# Reshaping a minibinder against a PadR family regulator

The target is a PadR family transcriptional regulator from the Bacteroidota/Chlorobiota group, possibly a single domain of it: MKETNLGEFQEVILLVILSQENRTYGAEIQRVLKEDLDRTISRGSLHTALTRLEQKGFITSEIGGATRERGGRRKKFFSVSNSGRASLIEAREIRERLWNKVPQVVLKGI

We start from this 90-residue minibinder: SEESYILQAGQVLFQLLQIDPDDYDGRQALVQRAQELLQKIPGADDNPLARAAQRFLKAYLDENGEVDDEEFSEALKEFLKEYRRAVRLQ

Backbone model:
């Protein structure tokens, strides 16, 4: 069985990018993960994850313009591709099928 | 020797760039090993690979969004340049 599986962390990164109007950069992703999801990741680990997502075609990147607010330095912006969105939908559907098999009585008392 | 420790640190950081992002224990071991090797180099400021390795490791470890994207990119490019140069001279 050979399928492109979307790992949990990869899914979270894609959702963070989409939540930032489908255009964001590494330091902002890092801050959103920490502030909104209580997930700390090093800048280097995030770089490796983003590189692999781009290799799979799930995100694209572009160099954006510098502003005085960012000290005049350019940023690499990421956006989720159509393929990335399709992978997110598939991952959600797989989890939904499994959740539909979980009887509510097993979760009662949570 | 210092040069041997510097080359080993470069090798460890290069492995860190290629490790599976989901291998948390492996990443931590490589980071710790790189830190140990770089601590054995009291004159590292004079060696281009050691300087680049220390700069890159610092950027790699930022967990607070304090390293902007351009600084990370520059640290990575300089490290790769110096590491590849050192490997070719071996």
């Amino acid at each position: 069985m050979k399928e492109t599986n979307l790992g949990e962390f990869q899914e979270v990164i894609l959702l963070v990018i989409l939540s930032q109007e489908n255009r964001t950069y590494g330091a902002e992703i890092q801050r959103v993960l920490k502030e909104d999801l209580d997930r700390t990741i090093s800048r280097g680990s995030l770089h490796t994850a983003l590189t692999r997502l781009e290799q799979k075609g799930f995100i694209t990147s572009e160099i954006g313009g510098a502003t005085r607010e960012r000290g005049g330095r350019r940023k690499k912006f990421f956006s989720v591709s159509n393929s990335g969105r399709a992978s997110l939908i598939e991952a959600r559907e797989i989890r939904e099928r499994l959740w539909n098999k979980v009887p509510q009585v097993v979760l009662k008392g949570i | 020797s210092e040069e041997s420790y510097i080359l080993q640190a470069g090798q460890v950081l290069f492995q860190l760039l290629q490790i599976d992002p989901d291998d948390y224990d492996g990443r931590q071991a490589l980071v710790q090993r790189a830190q140990e090797l770089l601590q054995k180099i009291p004159g590292a400021d004079d060696n281009p690979l050691a300087r680049a390795a220390q700069r890159f490791l610092k950027a790699y470890l930022d967990e607070n969004g304090e390293v902007d994207d351009e600084e990370f990119s520059e640290a990575l490019k300089e490290f790769l340049k110096e590491y590849r140069r050192a490997v070719r001279l071996q």

The site centers on the target's helical stretch from Arg43 to Arg52, flanked by Gln30, Lys34 and a loop bearing Arg73. It is rich in positive charge, and the starting binder answers with acids: Asp20 pairs with target Arg52, Asp69 with Arg43, and Asp68 and Glu70 with Arg73. The binder's Tyr60 and Phe72 lie against target Gly44.

Every structure and effect we discuss is computational, so a prediction, not an assay, settles each outcome. Each design modifies the best one so far, the incumbent, and is compared with it. Replacements always refer to the binder.

## 1. Tyr24Arg, Leu61Thr and Glu63Val

With Tyr24Arg, Leu61Thr and Glu63Val, the design is more likely to bind, by the model, and becomes the incumbent. Position 24, in helix 2, has no lasting target contact either way, and position 61, in helix 3, only grazes target Ser42. In the next loop, Val63 rests against target Thr40 and Ser42, as the glutamate did. A compact, uncharged side chain may suit those neutral residues, but the contacts cannot tell us which replacement helps.

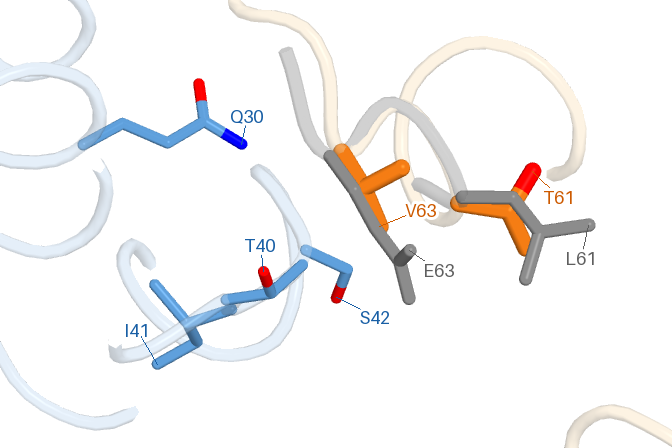
Glu63Val and Leu61Thr near target Thr40, Ile41 and Ser42, with old side chains gray, new ones orange and target residues blue. Throughout, dashed lines are the polar contacts of just the one model drawn; the description keeps to bonds found in a majority of the models.

## 2. Leu17Gln and Asp69Asn

Leu17Gln with Asp69Asn is expected to give a far weaker binder, so the incumbent stays. Leu17, in helix 1, only brushed target Thr48, whereas Asp69, in helix 4, lay against Tyr25 and formed a salt bridge with Arg43. The variant has no reliable placement on the target. Asparagine keeps aspartate's shape without its charge, a plausible cost, though making position 17 polar could also disturb the binder.

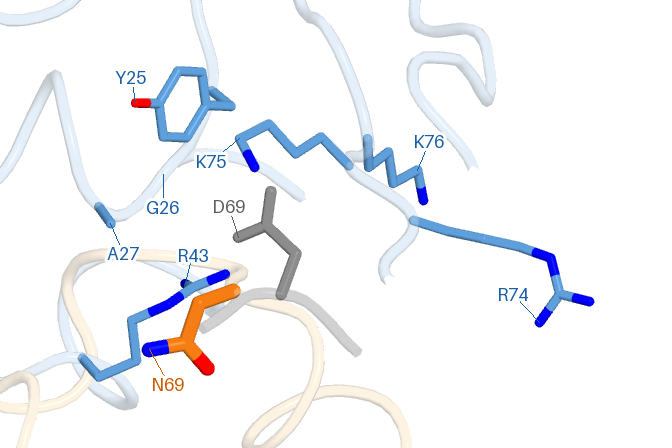
Asp69Asn, laid onto the earlier pose, near target Tyr25, Arg43 and Lys75.

## 3. Ala59Trp, Val67Arg and Asp69Trp

Next come Ala59Trp, Val67Arg and Asp69Trp, which leave the design much less likely to bind, by the model; we discard them. Ala59 in helix 3 and Val67 in the loop both skimmed target Arg43, Asp69's partner. No dependable complex emerges. Added bulk, a new positive charge and the missing acid could each be unwelcome around that arginine.

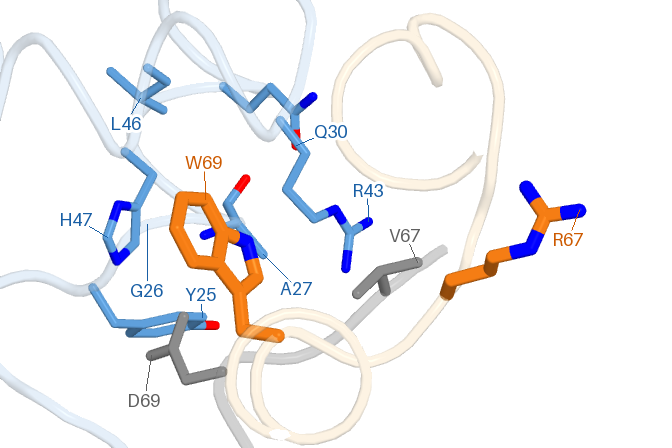
Asp69Trp and Val67Arg near target Tyr25, Gln30, Arg43 and His47.

## 4. Asp62Glu and Glu70Lys

A far weaker binder is expected from Asp62Glu and Glu70Lys, and neither is kept. Loop residue Asp62 used its backbone to hydrogen-bond with target Gln30 and Arg43, while Glu70, in helix 4, met Arg73 and the backbone of Arg74. The binding position is now uncertain. Lysine facing arginines suggests repulsion, although the longer side chain at 62 might also upset its loop.

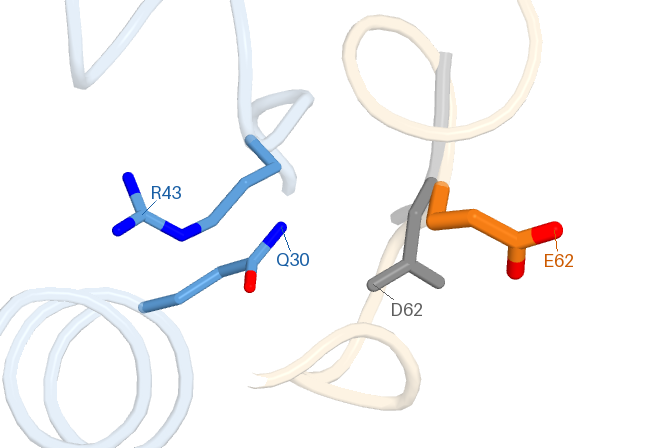
Asp62Glu, laid onto the earlier pose, beside target Gln30 and Arg43.

## 5. Gly65Thr

Gly65Thr alone is expected to make a stronger binder, giving us a new incumbent. The loop glycine hardly reached target Gln30. Threonine sits against Gln30 and Arg31, and its backbone hydrogen-bonds to Arg31, so it may fill unused space.

Contacts shift elsewhere too. Binder Pro21 meets target Gln10, and Asp22 reaches Gly7 and the Glu8 backbone, while the hydrogen bonds from binder Asn64 to Lys34 and Glu70 to Arg74 disappear.

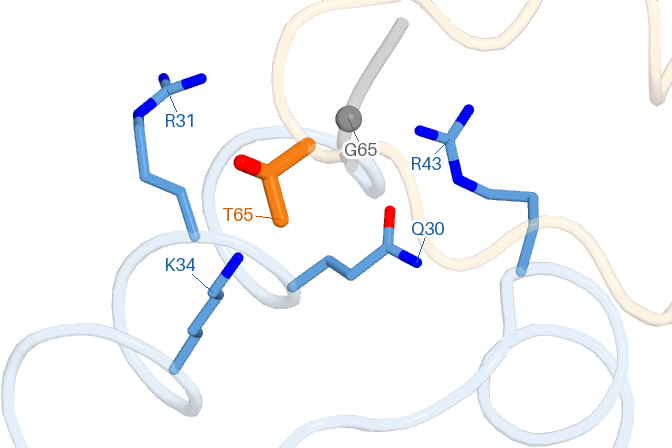
Gly65Thr near target Gln30, Arg31 and Lys34.

## 6. Lys81Thr

After Lys81Thr, the design is about as likely to bind as before, by the model, and we keep the incumbent. Neither side chain at this helix 4 position holds a contact with the target, which fits the flat result. Binder Asp68 gains a salt bridge to target Arg73 without evident benefit.

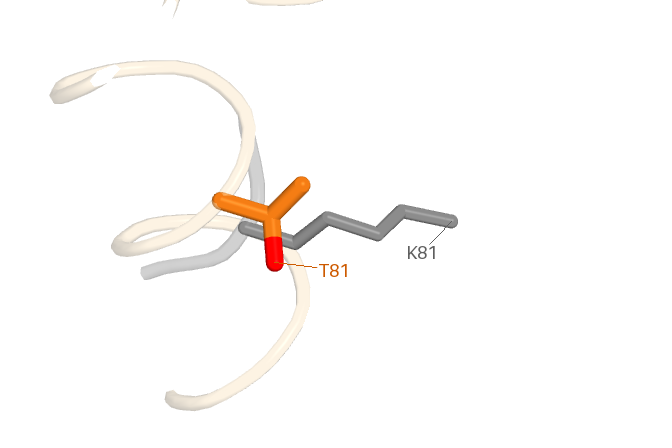
Lys81Thr, with no target residue close enough to be drawn.

## 7. Leu57Phe and Thr65Gly

Leu57Phe together with Thr65Gly is more likely to bind, by the model, and takes over as incumbent. Back as glycine, position 65 gives up target Arg31 and only brushes Ala27 and Gln30. Meanwhile binder Asp68 pairs with Arg73, Asp69 meets Lys75, and Asp22 no longer sits close to the like-charged Glu8, though Asp22's packing against Phe9 and an Asn64 bond to Arg43 are lost.

Notice that this sequence differs from design 1 only by Leu57Phe, and it comes out ahead of that design too. Position 57, in helix 3, has no stable target contact, so phenylalanine presumably acts through the binder's own structure.

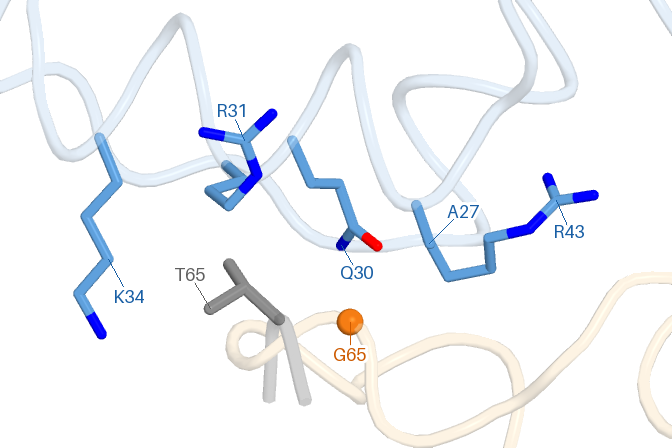
Thr65Gly near target Ala27, Gln30 and Arg31.

## 8. Pro21Gly and Val63His

Pro21Gly and Val63His make the design far less likely to bind, by the model, and are dropped. His63 keeps valine's contacts with target Thr40 and Ser42. Pro21, however, nestled against Gln10, Ala49 and Arg52, and glycine merely grazes Thr48. Binder Asp22 loses Gly7 and Glu8, and Leu16 loses its bond to Thr48, though Asp69 gains one to Gly26. Removing proline's rigid ring probably loosens this loop, but histidine may share the blame.

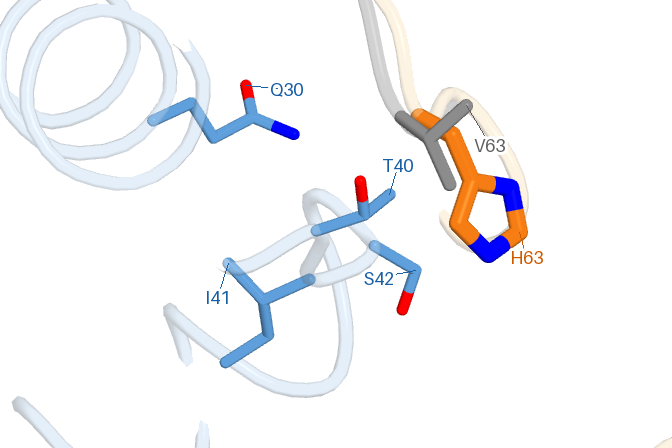
Val63His near target Thr40, Ile41 and Ser42.

## 9. Phe72Val

With Phe72Val, we expect a much weaker binder, and the incumbent stands. From helix 4, the phenylalanine covered target Arg43, Gly44 and His47; with valine, no convincing arrangement of the pair appears. This lone replacement gives a clear lesson. Glycine leaves room on the target helix that a broad ring can occupy, and valine is probably too short to reach it.

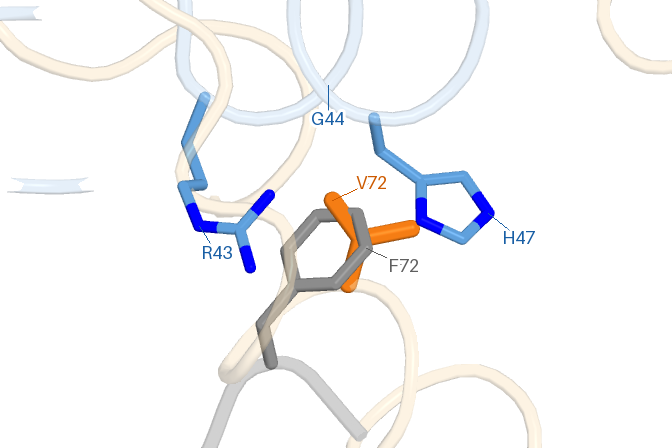
Phe72Val, laid onto the earlier pose, beside target Arg43, Gly44 and His47.

## 10. Ala59Val, Tyr60Asn and Asp69Ser

The design carrying Ala59Val, Tyr60Asn and Asp69Ser is much less likely to bind, by the model, and is set aside. Tyr60, in helix 3, lay over target Gly44, with its backbone bonded to Ser42 and Gly44. Asp69 engaged Arg43, Lys75 and the Lys76 backbone. The variant's placement is unreliable. It loses a ring and a charge while enlarging position 59, so we cannot single out a cause.

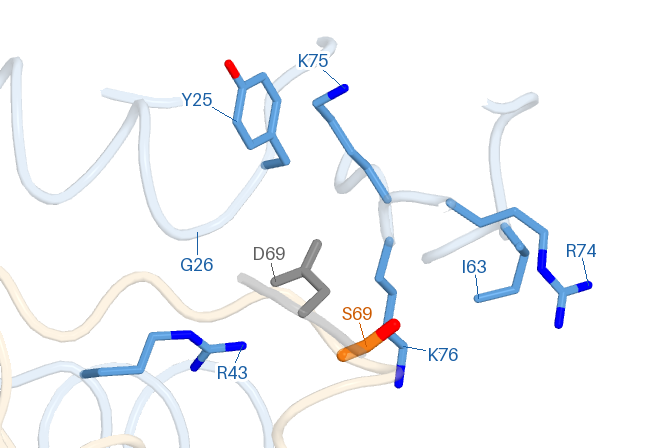
Asp69Ser, laid onto the earlier pose, near target Arg43, Lys75 and Lys76.

## 11. Leu16Ile and Leu17Phe

Leu16Ile plus Leu17Phe is expected to be a far weaker binder and goes no further. In helix 1, Leu16's backbone hydrogen bond to target Thr48 fades to a slight touch, while Phe17 skims His47 and Thr48 as leucine did. Binder Pro21 leaves Gln10 and meets Thr48, and Asp22 loses Gly7 and Glu8, although Asp69 gains packing against Lys76. Reshaping this helix end may displace the loop that follows.

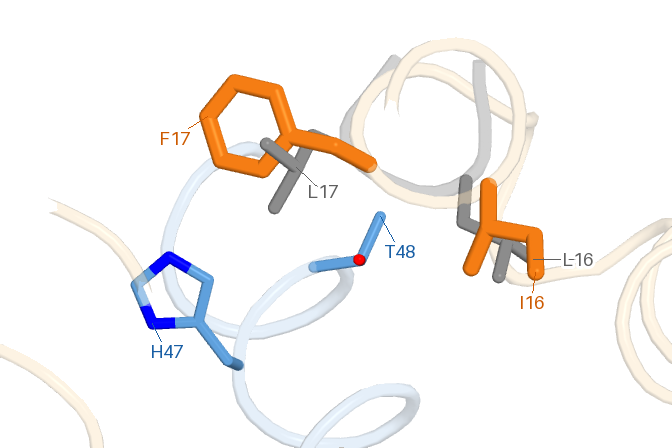
Leu17Phe and Leu16Ile beside target His47 and Thr48.

## 12. Leu17Val and Ile19Leu

For Leu17Val and Ile19Leu, binding is far less likely, by the model, so the incumbent remains. Both positions touch target Thr48 only lightly, before and after, and 17 slips away from His47. The clearer losses fall on binder neighbors: Leu16 with Thr48, Pro21 with Gln10, and Asp22 with Gly7. Even modest hydrophobic swaps here seem able to misalign the residues that make the contacts.

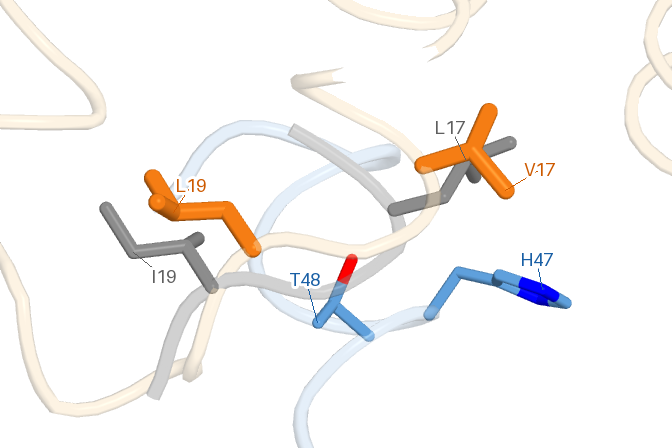
Leu17Val and Ile19Leu near target His47 and Thr48.

## 13. Tyr60Asp, Glu70Met and Glu74Leu

Combining Tyr60Asp, Glu70Met and Glu74Leu yields what is expected to be a much weaker binder, which we reject. Tyr60 covered target Gly44, Glu70 formed salt bridges with Arg73 and Arg74, and Glu74, also in helix 4, just reached Arg73. No trustworthy complex is predicted. Losing the ring, the acids facing the arginine loop, or both could explain that.

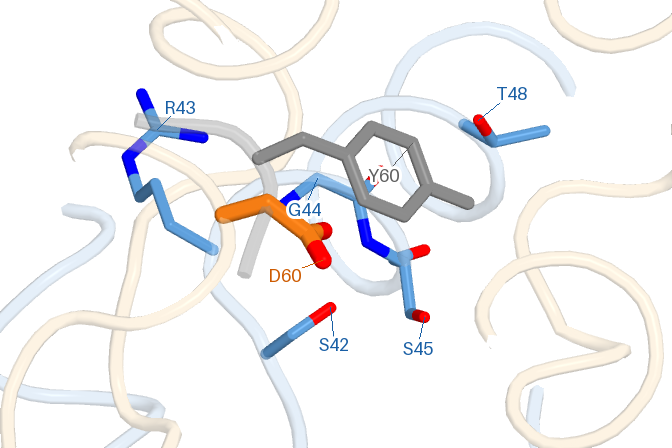
Tyr60Asp, laid onto the earlier pose, near target Ser42, Gly44 and Ser45.

## 14. Asp22Asn and Glu70Asp

Asp22Asn and Glu70Asp leave the design far less likely to bind, by the model, and are not retained. Loop residue Asp22 hydrogen-bonded to target Gln10 and the backbones of Glu8 and Phe9; asparagine only grazes Gly7 and Phe9. Asp70 still touches Arg73 and Arg74, but the salt bridges are gone. Binder Pro21, Asp68 and Asp69 also lose packing. Charge may matter at 22 and reach at 70, though this design cannot separate them.

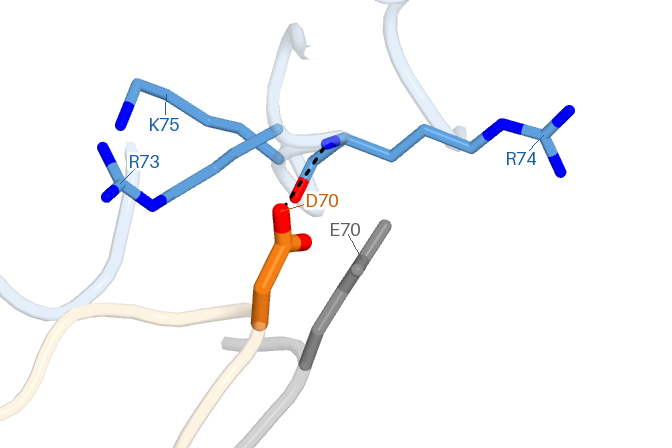
Glu70Asp beside target Arg73, Arg74 and Lys75.

## 15. Asp68Val

From Asp68Val alone we expect a far weaker binder, and the incumbent holds. This loop aspartate lay against target Arg73 and formed a salt bridge with it. With valine, the binder finds no well-defined position. The lost charge pairing is the natural explanation, although branched valine may also suit the loop's shape poorly.

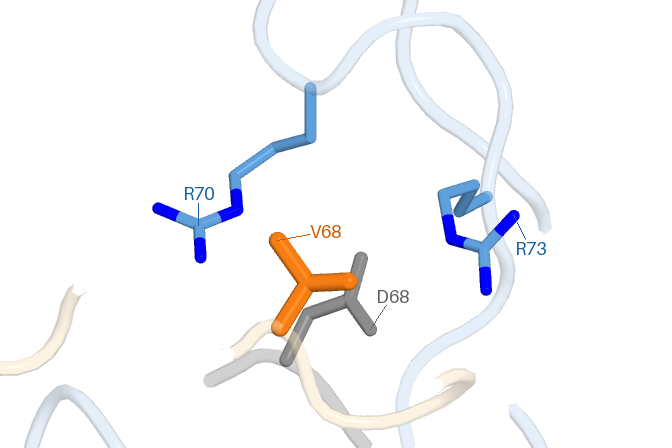
Asp68Val, laid onto the earlier pose, near target Arg70 and Arg73.

## 16. Tyr60His and Asp68Trp

With Tyr60His and Asp68Trp, the design is much less likely to bind, by the model, and the incumbent is unchanged. Histidine offers a smaller, more polar ring where tyrosine covered target Gly44, and tryptophan cannot form the salt bridge to Arg73. The complex is again uncertain. Since replacing Asp68 alone was already costly, we learn little about histidine.

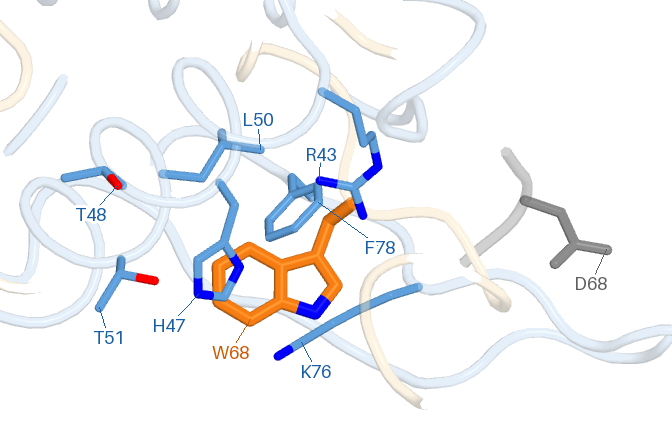
Asp68Trp, laid onto the earlier pose, with target Arg43, His47 and Lys76.

## What this target wants

The best overall is design 7: SEESYILQAGQVLFQLLQIDPDDRDGRQALVQRAQELLQKIPGADDNPLARAAQRFFKAYTDVNGEVDDEEFSEALKEFLKEYRRAVRLQ

It carries Tyr24Arg, Leu57Phe, Leu61Thr and Glu63Val. It is expected to be a far stronger binder than the start, and its interface is predicted with confidence.

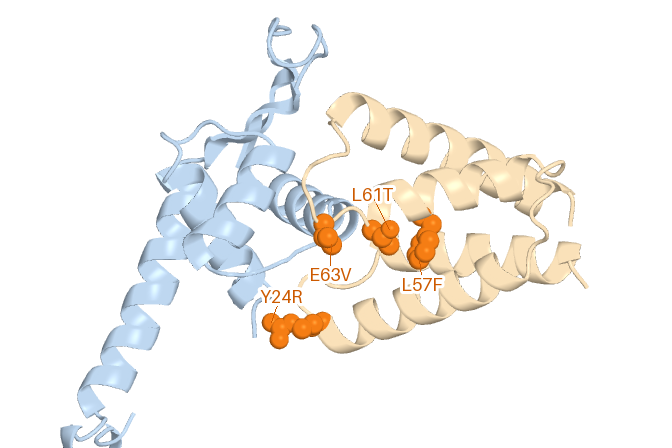
The final complex, with the target pale blue, the binder pale orange and side chains that differ from the start as orange spheres.

The predictions favor aromatic cover over target Gly44, from binder Phe72 and probably Tyr60. Around it they favor acids: Asp68 facing Arg73, Asp69 facing Arg43, and the longer Glu70 reaching Arg73 and Arg74. Phe72 and Asp68 have the firmest support, since each was replaced alone.

At the other edge, they favor rigid Pro21 against target Gln10, Ala49 and Arg52, with Asp22 bonding to the stretch from Glu8 to Gln10. Hydrogen bonds from binder Leu16, Arg27, Asp62 and Asn64 complete the interface, along with Val63 against Thr40 and Ser42. Phe57 appears to help indirectly.

The changes to avoid, by these predictions, are shrinking the aromatic rings, neutralizing, reversing or shortening the interface acids, and reshaping binder positions 16 to 22, bearing in mind that most of those replacements were tested only in combination.